The binder covers a largely helical patch of its target, a ketosteroid isomerase-related protein from Actinomycetes, where exposed hydrophobic side chains lie among glutamates. All structures and binding outcomes described here come from prediction, not experiment.

Target sequence: MSEQIKELVGKLYDGLAKADVEAIVALFDPSVEIETPPSLPWSKGSYSGIEGAVAYFTSALEYLEETGFSVDEVRVDGEWAAAIGDWTGRFRASGGEFDVRFVHFWLFRDGKVVKGSGISDTVGIVRAYAPDSVPAVG

The binder is a nanobody, numbered sequentially along its chain, and begins as: QVQLQESGGGLVQPGGSLRLSCAASGTDANLLFAGWYRQAPGKERELVASILSNGFAKYAESVEGRFTISRDNVKNTLYLQMNSLKPEDTAMYYCRDVVKDSWGQGTQVTVSS

In silico complex, binder last:
Amino acid sequence: MSEQIKELVGKLYDGLAKADVEAIVALFDPSVEIETPPSLPWSKGSYSGIEGAVAYFTSALEYLEETGFSVDEVRVDGEWAAAIGDWTGRFRASGGEFDVRFVHFWLFRDGKVVKGSGISDTVGIVRAYAPDSVPAVG
Amino acid sequence: QVQLQESGGGLVQPGGSLRLSCAASGTDANLLFAGWYRQAPGKERELVASILSNGFAKYAESVEGRFTISRDNVKNTLYLQMNSLKPEDTAMYYCRDVVKDSWGQGTQVTVSS
């Protein structure tokens, strides 16, 4: 169980790092619910089903030229997993780059993702997108 | 419900070109995320190219630079332009709507002298 969940998380982040939308949604249950921070420039906050997941990734790719994930830790409790690490990216429009901490939560059922949500340093991401929209910090 | 119909396959000499078409019809035939897959005799079905509704495309390494996936959102049609064809490209080619997990019946491409 724990090793299977860790393996699924590994596949998920391999897909996320490559922006491989087919590989990512192949891990999703048709009933999947995805929550993302609404302060992300491309995010509507909530997405349902494979259609919703595809809509999220389509929108993200319109904004991001590059993206990458480096996972430091994976914690598993039953069918639930938390992934912790660094999220990097570069915006098409501004050329701005970010490198922020993230935590993503994934709920699995029968080997598929049924729920995903995440928290990250969204101020760092927004600053990369539109530097004039946030205060300068050190 | 979406129905997918491939066309444009055939016999071609090495170095030749073919253009495959996939017409989508039925309820919600919008092809939000779709692709071309192929299966050669004795091999597993593999991705050739996929495309999102906004035109972002991804290609298998074996076809990159030679094949181009495109879409016509008005006609709900997916295309695969195949140039510089090689005998290794011989396969049954399938259209797939990834969101609806629907497949066409396939069109045969044979590259032989």
């Amino acid at each position: 169980m724990s090793e299977q969940i860790k393996e699924l998380v590994g596949k998920l982040y391999d897909g996320l790092a490559k922006a491989d939308v087919e590989a990512i949604v192949a891990l999703f249950d048709p009933s999947v619910e995805i929550e993302t921070p609404p302060s992300l420039p491309w995010s509507k906050g909530s997405y349902s089903g494979i259609e919703g997941a595809v809509a999220y990734f389509t929108s993200a790719l319109e904004y991001l030229e590059e993206t990458g994930f480096s996972v430091d830790e994976v914690r598993v409790d039953g069918e639930w997993a938390a992934a912790i690490g660094d999220w990097t990216g570069r915006f098409r429009a501004s050329g701005g780059e970010f490198d922020v901490r993230f935590v993503h939560f994934w709920l699995f059922r029968d080997g598929k993702v049924v729920k995903g949500s995440g928290i990250s340093d969204t101020v760092g991401i927004v600053r990369a997108y539109a530097p004039d929209s946030v205060p300068a910090v050190g | 419900q979406v129905q997918l119909q491939e066309s444009g396959g055939g016999l071609v000499q090495p170095g030749g070109s073919l253009r495959l078409s996939c017409a989508a019809s039925g309820t919600d035939a919008n092809l939000l995320f779709a692709g071309w897959y192929r299966q050669a005799p004795g091999k597993e079905r593999e991705l050739v190219a996929s495309i999102l509704s906004n035109g972002f495309a991804k290609y298998a390494e074996s076809v990159e630079g030679r094949f181009t996936i495109s879409r016509d959102n008005v006609k709900n049609t997916l295309y695969l332009q195949m140039n510089s064809l090689k005998p290794e490209d011989t396969a049954m080619y399938y259209c797939r709507d990834v969101v609806k997990d629907s497949w066409g019946q396939g069109t045969q491409v044979t590259v032989s002298s």

Initially, its Phe33 and Leu52 cover target Val21 and parts of the helix bearing Val54 and Thr58, while its Tyr37 and Arg96 make polar contacts with target Glu22. Each design is built from, and compared with, the incumbent, the best sequence so far.

## Design 1: L32M and S53T

Replacing L32M in CDR1 and S53T in CDR2 leaves predicted affinity about level. Met32 keeps the leucine's contact with target Glu51 and also reaches Val54 and Ala55, while binder residue 53 still only grazes target Thr58. The wider coverage brings no evident benefit, and neither replacement is kept.

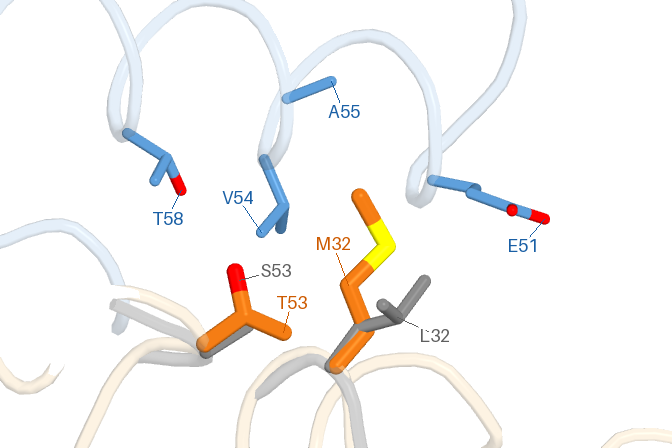
L32M and S53T near target Glu51, Val54, Ala55 and Thr58, with old side chains gray, new ones orange and target residues blue. Dashes in these pictures mark polar contacts in a single prediction; the text counts only contacts that most of the models share.

## Design 2: F56Y

With F56Y in CDR2, computed binding goes up. The phenylalanine lay against target Leu61, Glu62 and Arg92; tyrosine retains Leu61 and hydrogen-bonds to the backbone of target Ala19, presumably through its added hydroxyl. Binder Leu47 also gains contact with target Glu22, and binder Lys58 bonds to the backbone of target Lys18. This design becomes the incumbent.

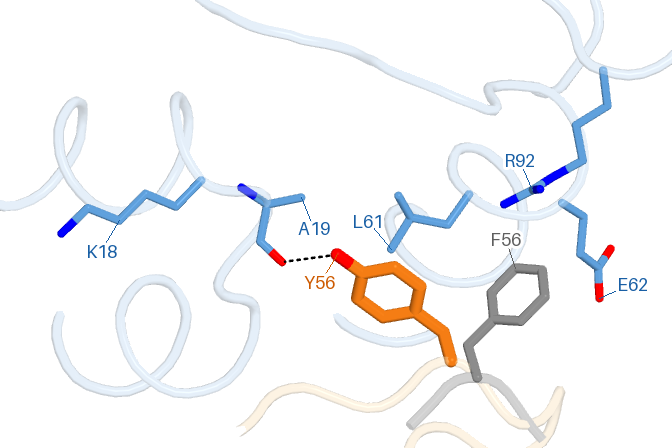
F56Y with target Lys18, Ala19, Leu61, Glu62 and Arg92.

## Design 3: L32I and L52V

The pair L32I and L52V ranks far lower. The binder's leucines touched target Glu51 and Val21, respectively, but the variant cannot be placed reliably. Both replacements introduce branching next to the backbone, and their effects cannot be separated here.

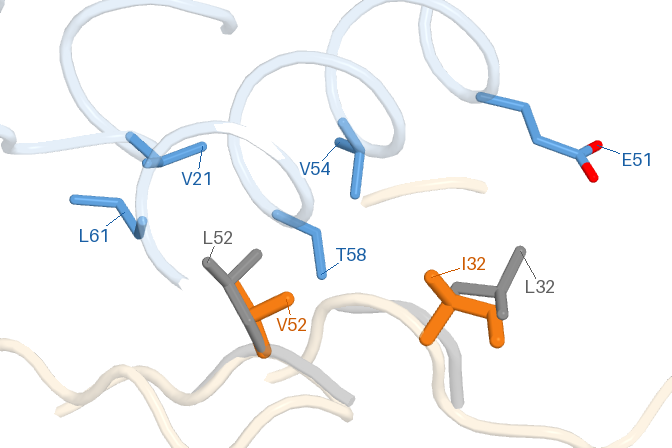
L32I and L52V, laid onto the earlier pose, with target Val21, Glu51 and Val54.

## Design 4: L32I

Made alone, L32I comes out far behind in the prediction. Isoleucine touches target Glu51 just as leucine did, yet binder Tyr56 loses its bond to target Ala19. The β-branched residue may disturb CDR1 and shift the binder, although the local contacts do not explain so large a loss.

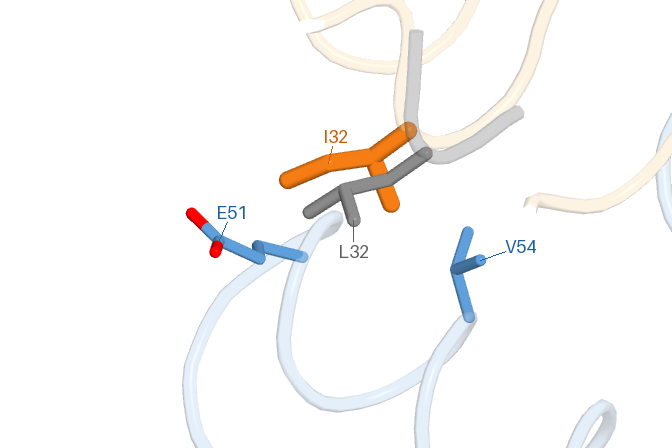
L32I beside target Glu51 and Val54.

## Design 5: Y56W

Predicted affinity falls sharply with Y56W. Tyrosine bonded to the target's Ala19 backbone and rested on its Leu61, whereas tryptophan yields no dependable binding orientation. The indole is plausibly too bulky for this space.

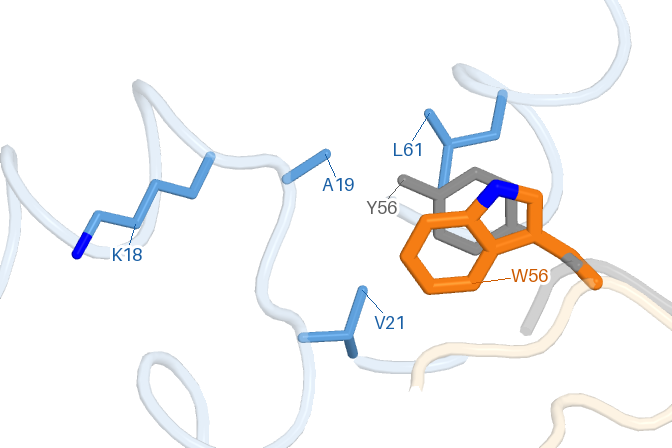
Y56W with target Lys18, Ala19, Val21 and Leu61.

## Design 6: N54T and R96K

Together, N54T in CDR2 and R96K in CDR3 are computed to be strongly unfavorable. Binder Asn54 bonded to the backbone of target Thr58 and touched Thr58 and Glu62; threonine keeps only Glu62. Lys96 fails to maintain arginine's salt bridge to target Glu22, and binder Tyr56 loses its backbone bond. Either replacement could be responsible.

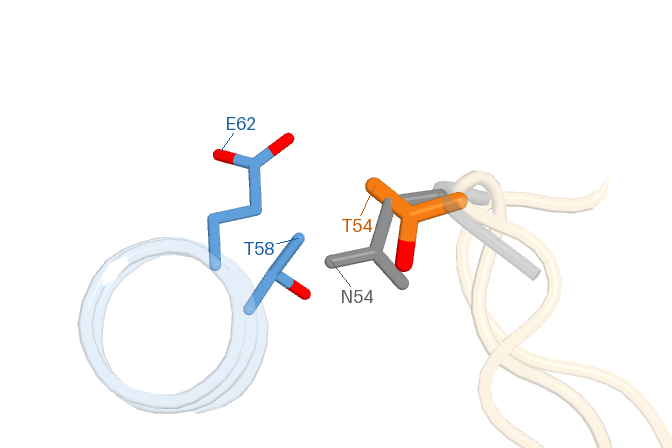
N54T beside target Thr58 and Glu62.

## Design 7: F33W and N54H

Combining F33W in CDR1 with N54H sends computed binding steeply down. Binder Phe33 covered target Val21, Glu22 and Val54, and binder Asn54 met target Thr58 and Glu62. With both enlarged, no convincing complex emerges, which suggests crowding at one site or both.

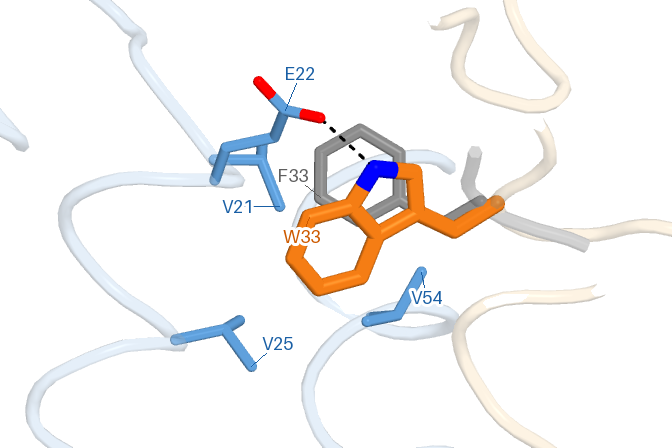
F33W among target Val21, Glu22, Val25 and Val54.

## Design 8: F33V

The single replacement F33V ranks much lower. The prediction no longer settles on an arrangement for the two proteins. Valine remains hydrophobic, but is probably too short to span target Val21, Glu22 and Val54 as phenylalanine does.

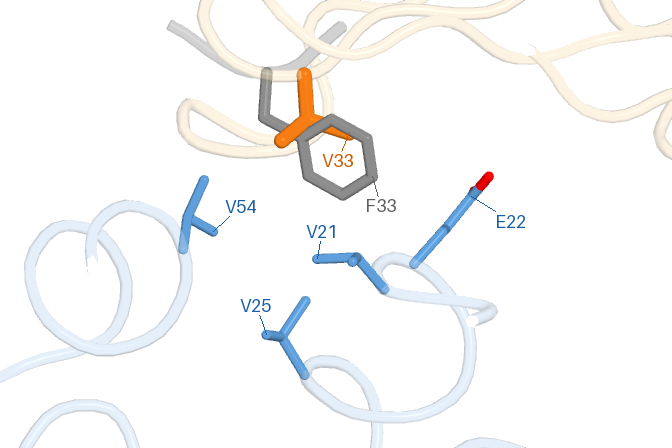
F33V with target Val21, Glu22, Val25 and Val54.

## Design 9: F33W and V99N

When F33W accompanies V99N in CDR3, predicted affinity falls a long way. Binder Phe33 and Val99 both lay against target Val54, with Val99 also touching Glu51, and the new complex is uncertain. Tryptophan is shared with design 7, making its bulk a suspect, but polar asparagine may also suit this partly hydrophobic surface poorly.

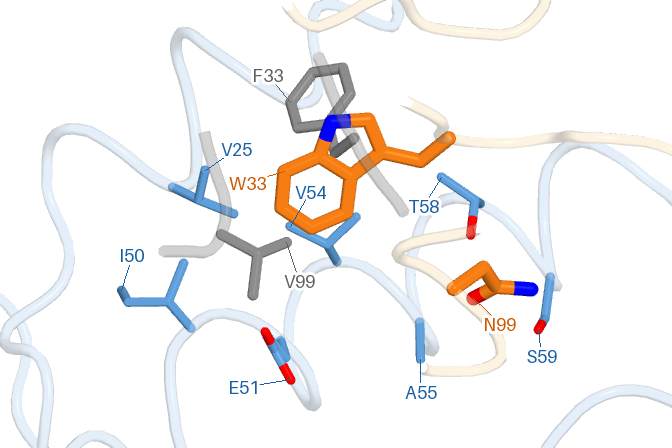
F33W and V99N with target Val25, Ile50, Glu51 and Val54.

## Design 10: N30I and Y56F

N30I in CDR1, joined by the reversion Y56F, comes out far behind in the prediction. Binder residue 30 has no persistent target contact before or after. Phe56 gives up the bond to target Ala19 and returns to Leu61, Glu62 and Arg92. Binder Asn54 regains a hydrogen bond to target Glu62, while binder Leu47 leaves target Glu22. The lost hydroxyl may matter, but an indirect effect of Ile30 cannot be excluded.

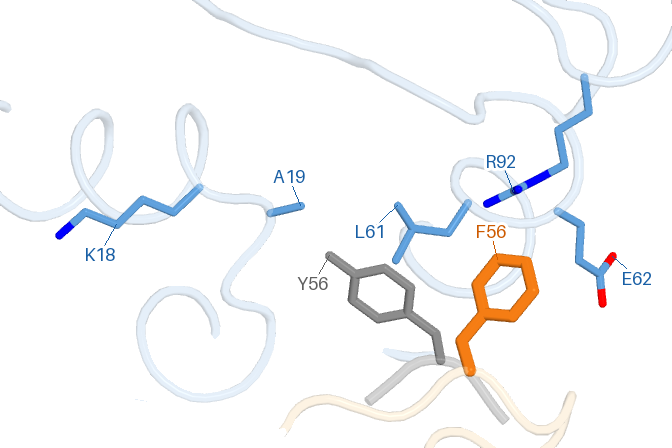
Y56F near target Lys18, Ala19, Leu61, Glu62 and Arg92.

## Design 11: L32P and S53I

The combination of L32P and S53I is computed to be favorable. Pro32 abandons leucine's contact with target Glu51 and only brushes Val54, while Ile53, like the serine before it, scarcely meets target Thr58. These contacts do not account for the gain. Proline might stiffen CDR1 in a useful shape, but neither replacement is tested alone. Both enter the incumbent.

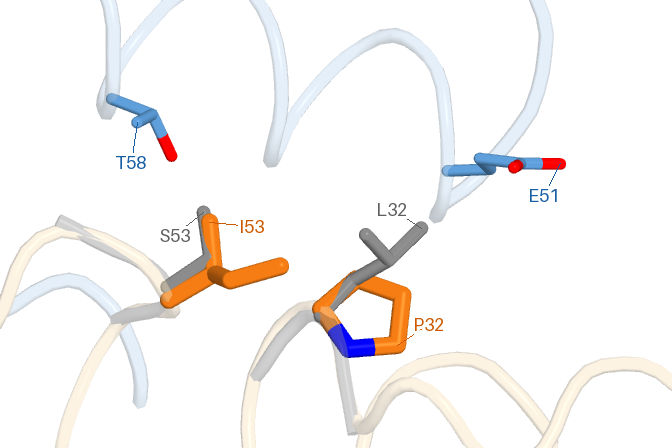
L32P and S53I with target Glu51 and Thr58.

## Design 12: L52V

On its own, L52V makes computed binding go down markedly. Leucine reached target Val21, whereas the valine variant has no well-defined placement. The shorter side chain probably leaves that hydrophobic surface poorly covered, so each replacement from design 3 also ranks far lower separately.

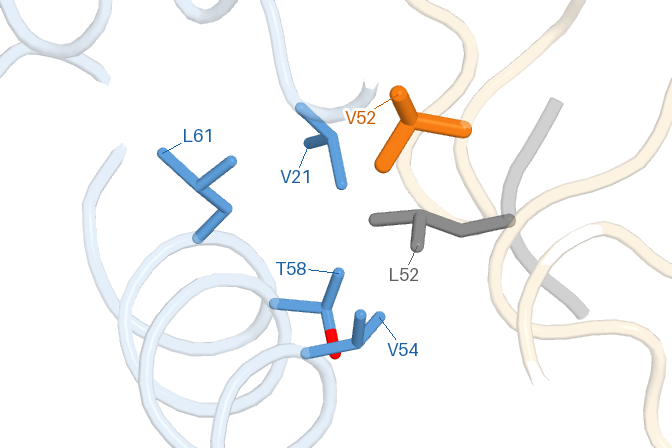
L52V facing target Val21, Val54, Thr58 and Leu61.

## Design 13: F33L

Predicted affinity rises with F33L. Leucine touches the same target residues as phenylalanine, Val21, Glu22 and Val54, while binder Ser50 now packs against target Glu22 and binder Tyr56 against target Ala19. Slimmer than the ring but longer than valine, leucine may let the surfaces settle closer. The replacement is carried forward.

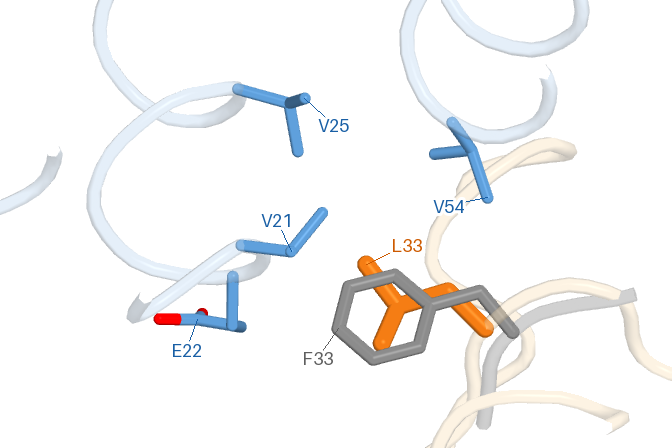
F33L among target Val21, Glu22, Val25 and Val54.

## Design 14: Y56F

In this background, Y56F ranks about level with the incumbent. Phenylalanine keeps target Leu61 but loses both the hydrogen bond and the packing at Ala19. The hydroxyl's advantage in design 2 therefore seems to depend on context, perhaps mattering less once other parts of the binder fit better. Tyrosine stays.

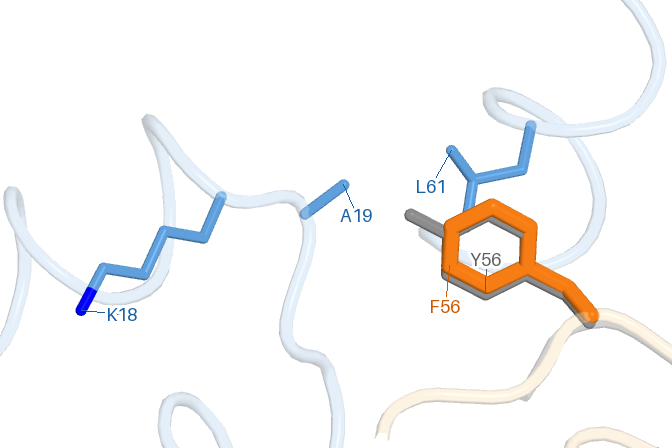
Y56F beside target Lys18, Ala19 and Leu61.

## Design 15: P32A and L33R

Introducing P32A with L33R is computed to be highly unfavorable. Binder Pro32 had only a glancing contact, and Leu33 covered target Val21, Glu22 and Val54; the variant finds no reliable docking position. Despite the nearby glutamate, burying arginine's charge against two valines is probably costly, though losing proline may contribute.

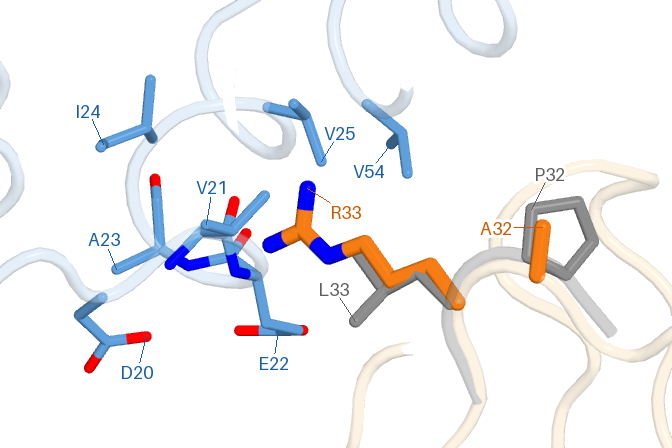
P32A and L33R, laid onto the earlier pose, with target Val21, Glu22, Val25 and Val54.

## Design 16: L52Y

With L52Y, the design ranks far lower. Leucine sat against target Val21 and Thr58, but tyrosine leaves the binder's position unresolved. A rigid ring tipped with a hydroxyl is likely too large for this site.

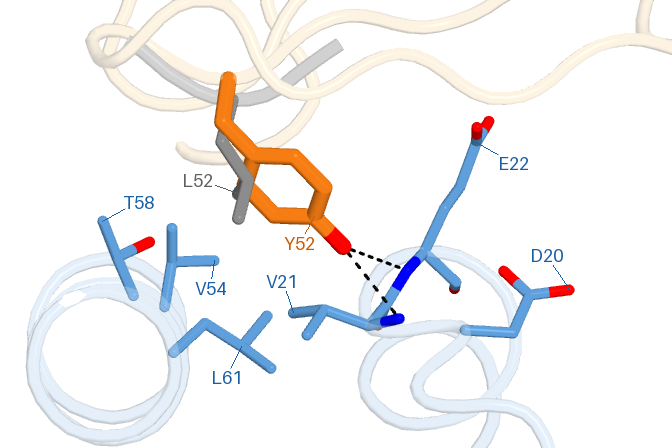
L52Y with target Val21, Glu22, Val54, Thr58 and Leu61.

## Design 17: L52F

Computed binding goes down substantially with L52F. Phenylalanine adds target Val54 and Leu61 to leucine's contacts with Val21 and Thr58, but the surroundings of target Glu22 rearrange. Binder Tyr37 loses its hydrogen bond there and Leu47 its packing, while Ser50 trades packing for a hydrogen bond and Val98 makes contact. The ring seems to gain coverage at the expense of the neighboring fit.

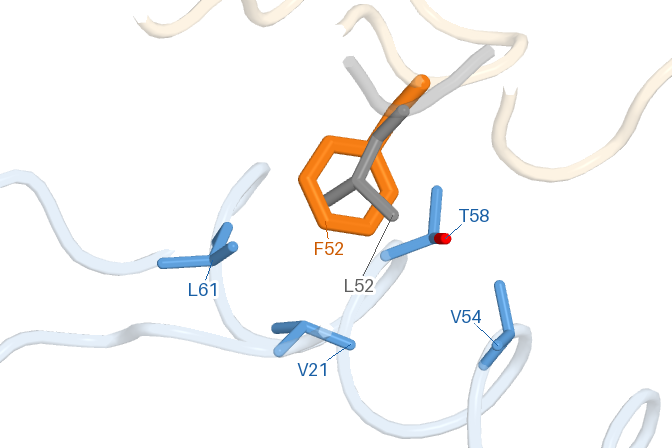
L52F against target Val21, Val54, Thr58 and Leu61.

## Design 18: R96K

R96K alone leaves computed binding essentially unchanged. The salt bridge to target Glu22 disappears, and lysine finds no steady partner, so the bridge appears dispensable here. This casts suspicion on N54T in design 6, although the backgrounds differ. Arginine is retained.

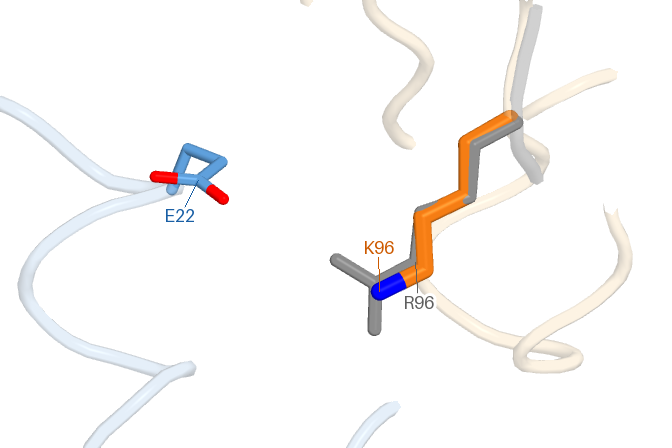
R96K beside target Glu22.

## The resulting interface

The best design overall is design 13, which carries L32P, F33L, S53I and F56Y. It ranks far higher than the starting nanobody and has a confidently predicted interface.

Its sequence is: QVQLQESGGGLVQPGGSLRLSCAASGTDANLPLAGWYRQAPGKERELVASILINGYAKYAESVEGRFTISRDNVKNTLYLQMNSLKPEDTAMYYCRDVVKDSWGQGTQVTVSS

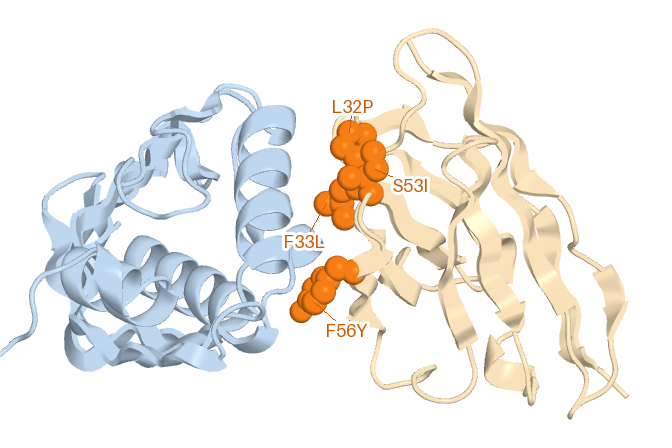
The final complex, with the target pale blue, the binder pale orange and side chains that differ from the start as orange spheres.

The predictions favor medium-sized aliphatic side chains over the target's Val21, Val54 and Thr58. Leucine does best at binder positions 33 and 52. Valine appears too short at both, aromatic rings fare worse than leucine, and designs with tryptophan or arginine at 33 rank far lower. Binder Val99 extends the cover to target Ile50, Glu51 and Val54.

Around this core, the predictions favor tyrosine at binder position 56, between target Ala19 and Leu61; phenylalanine can match it in one background, but tryptophan is best avoided. Binder Lys58 bonds to the target's Lys18 backbone, and binder Asn54, replaced only in poorly ranked pairs, rests on target Thr58. Target Glu22 is met by binder Tyr37, Leu47, Ser50 and Arg96, though the salt bridge seems optional. At the edge, binder Pro32 and Ile53 are favored as a pair, while isoleucine at 32 is disfavored. Across this surface, the predictions reward side chains of the right size and shape more than additional contacts.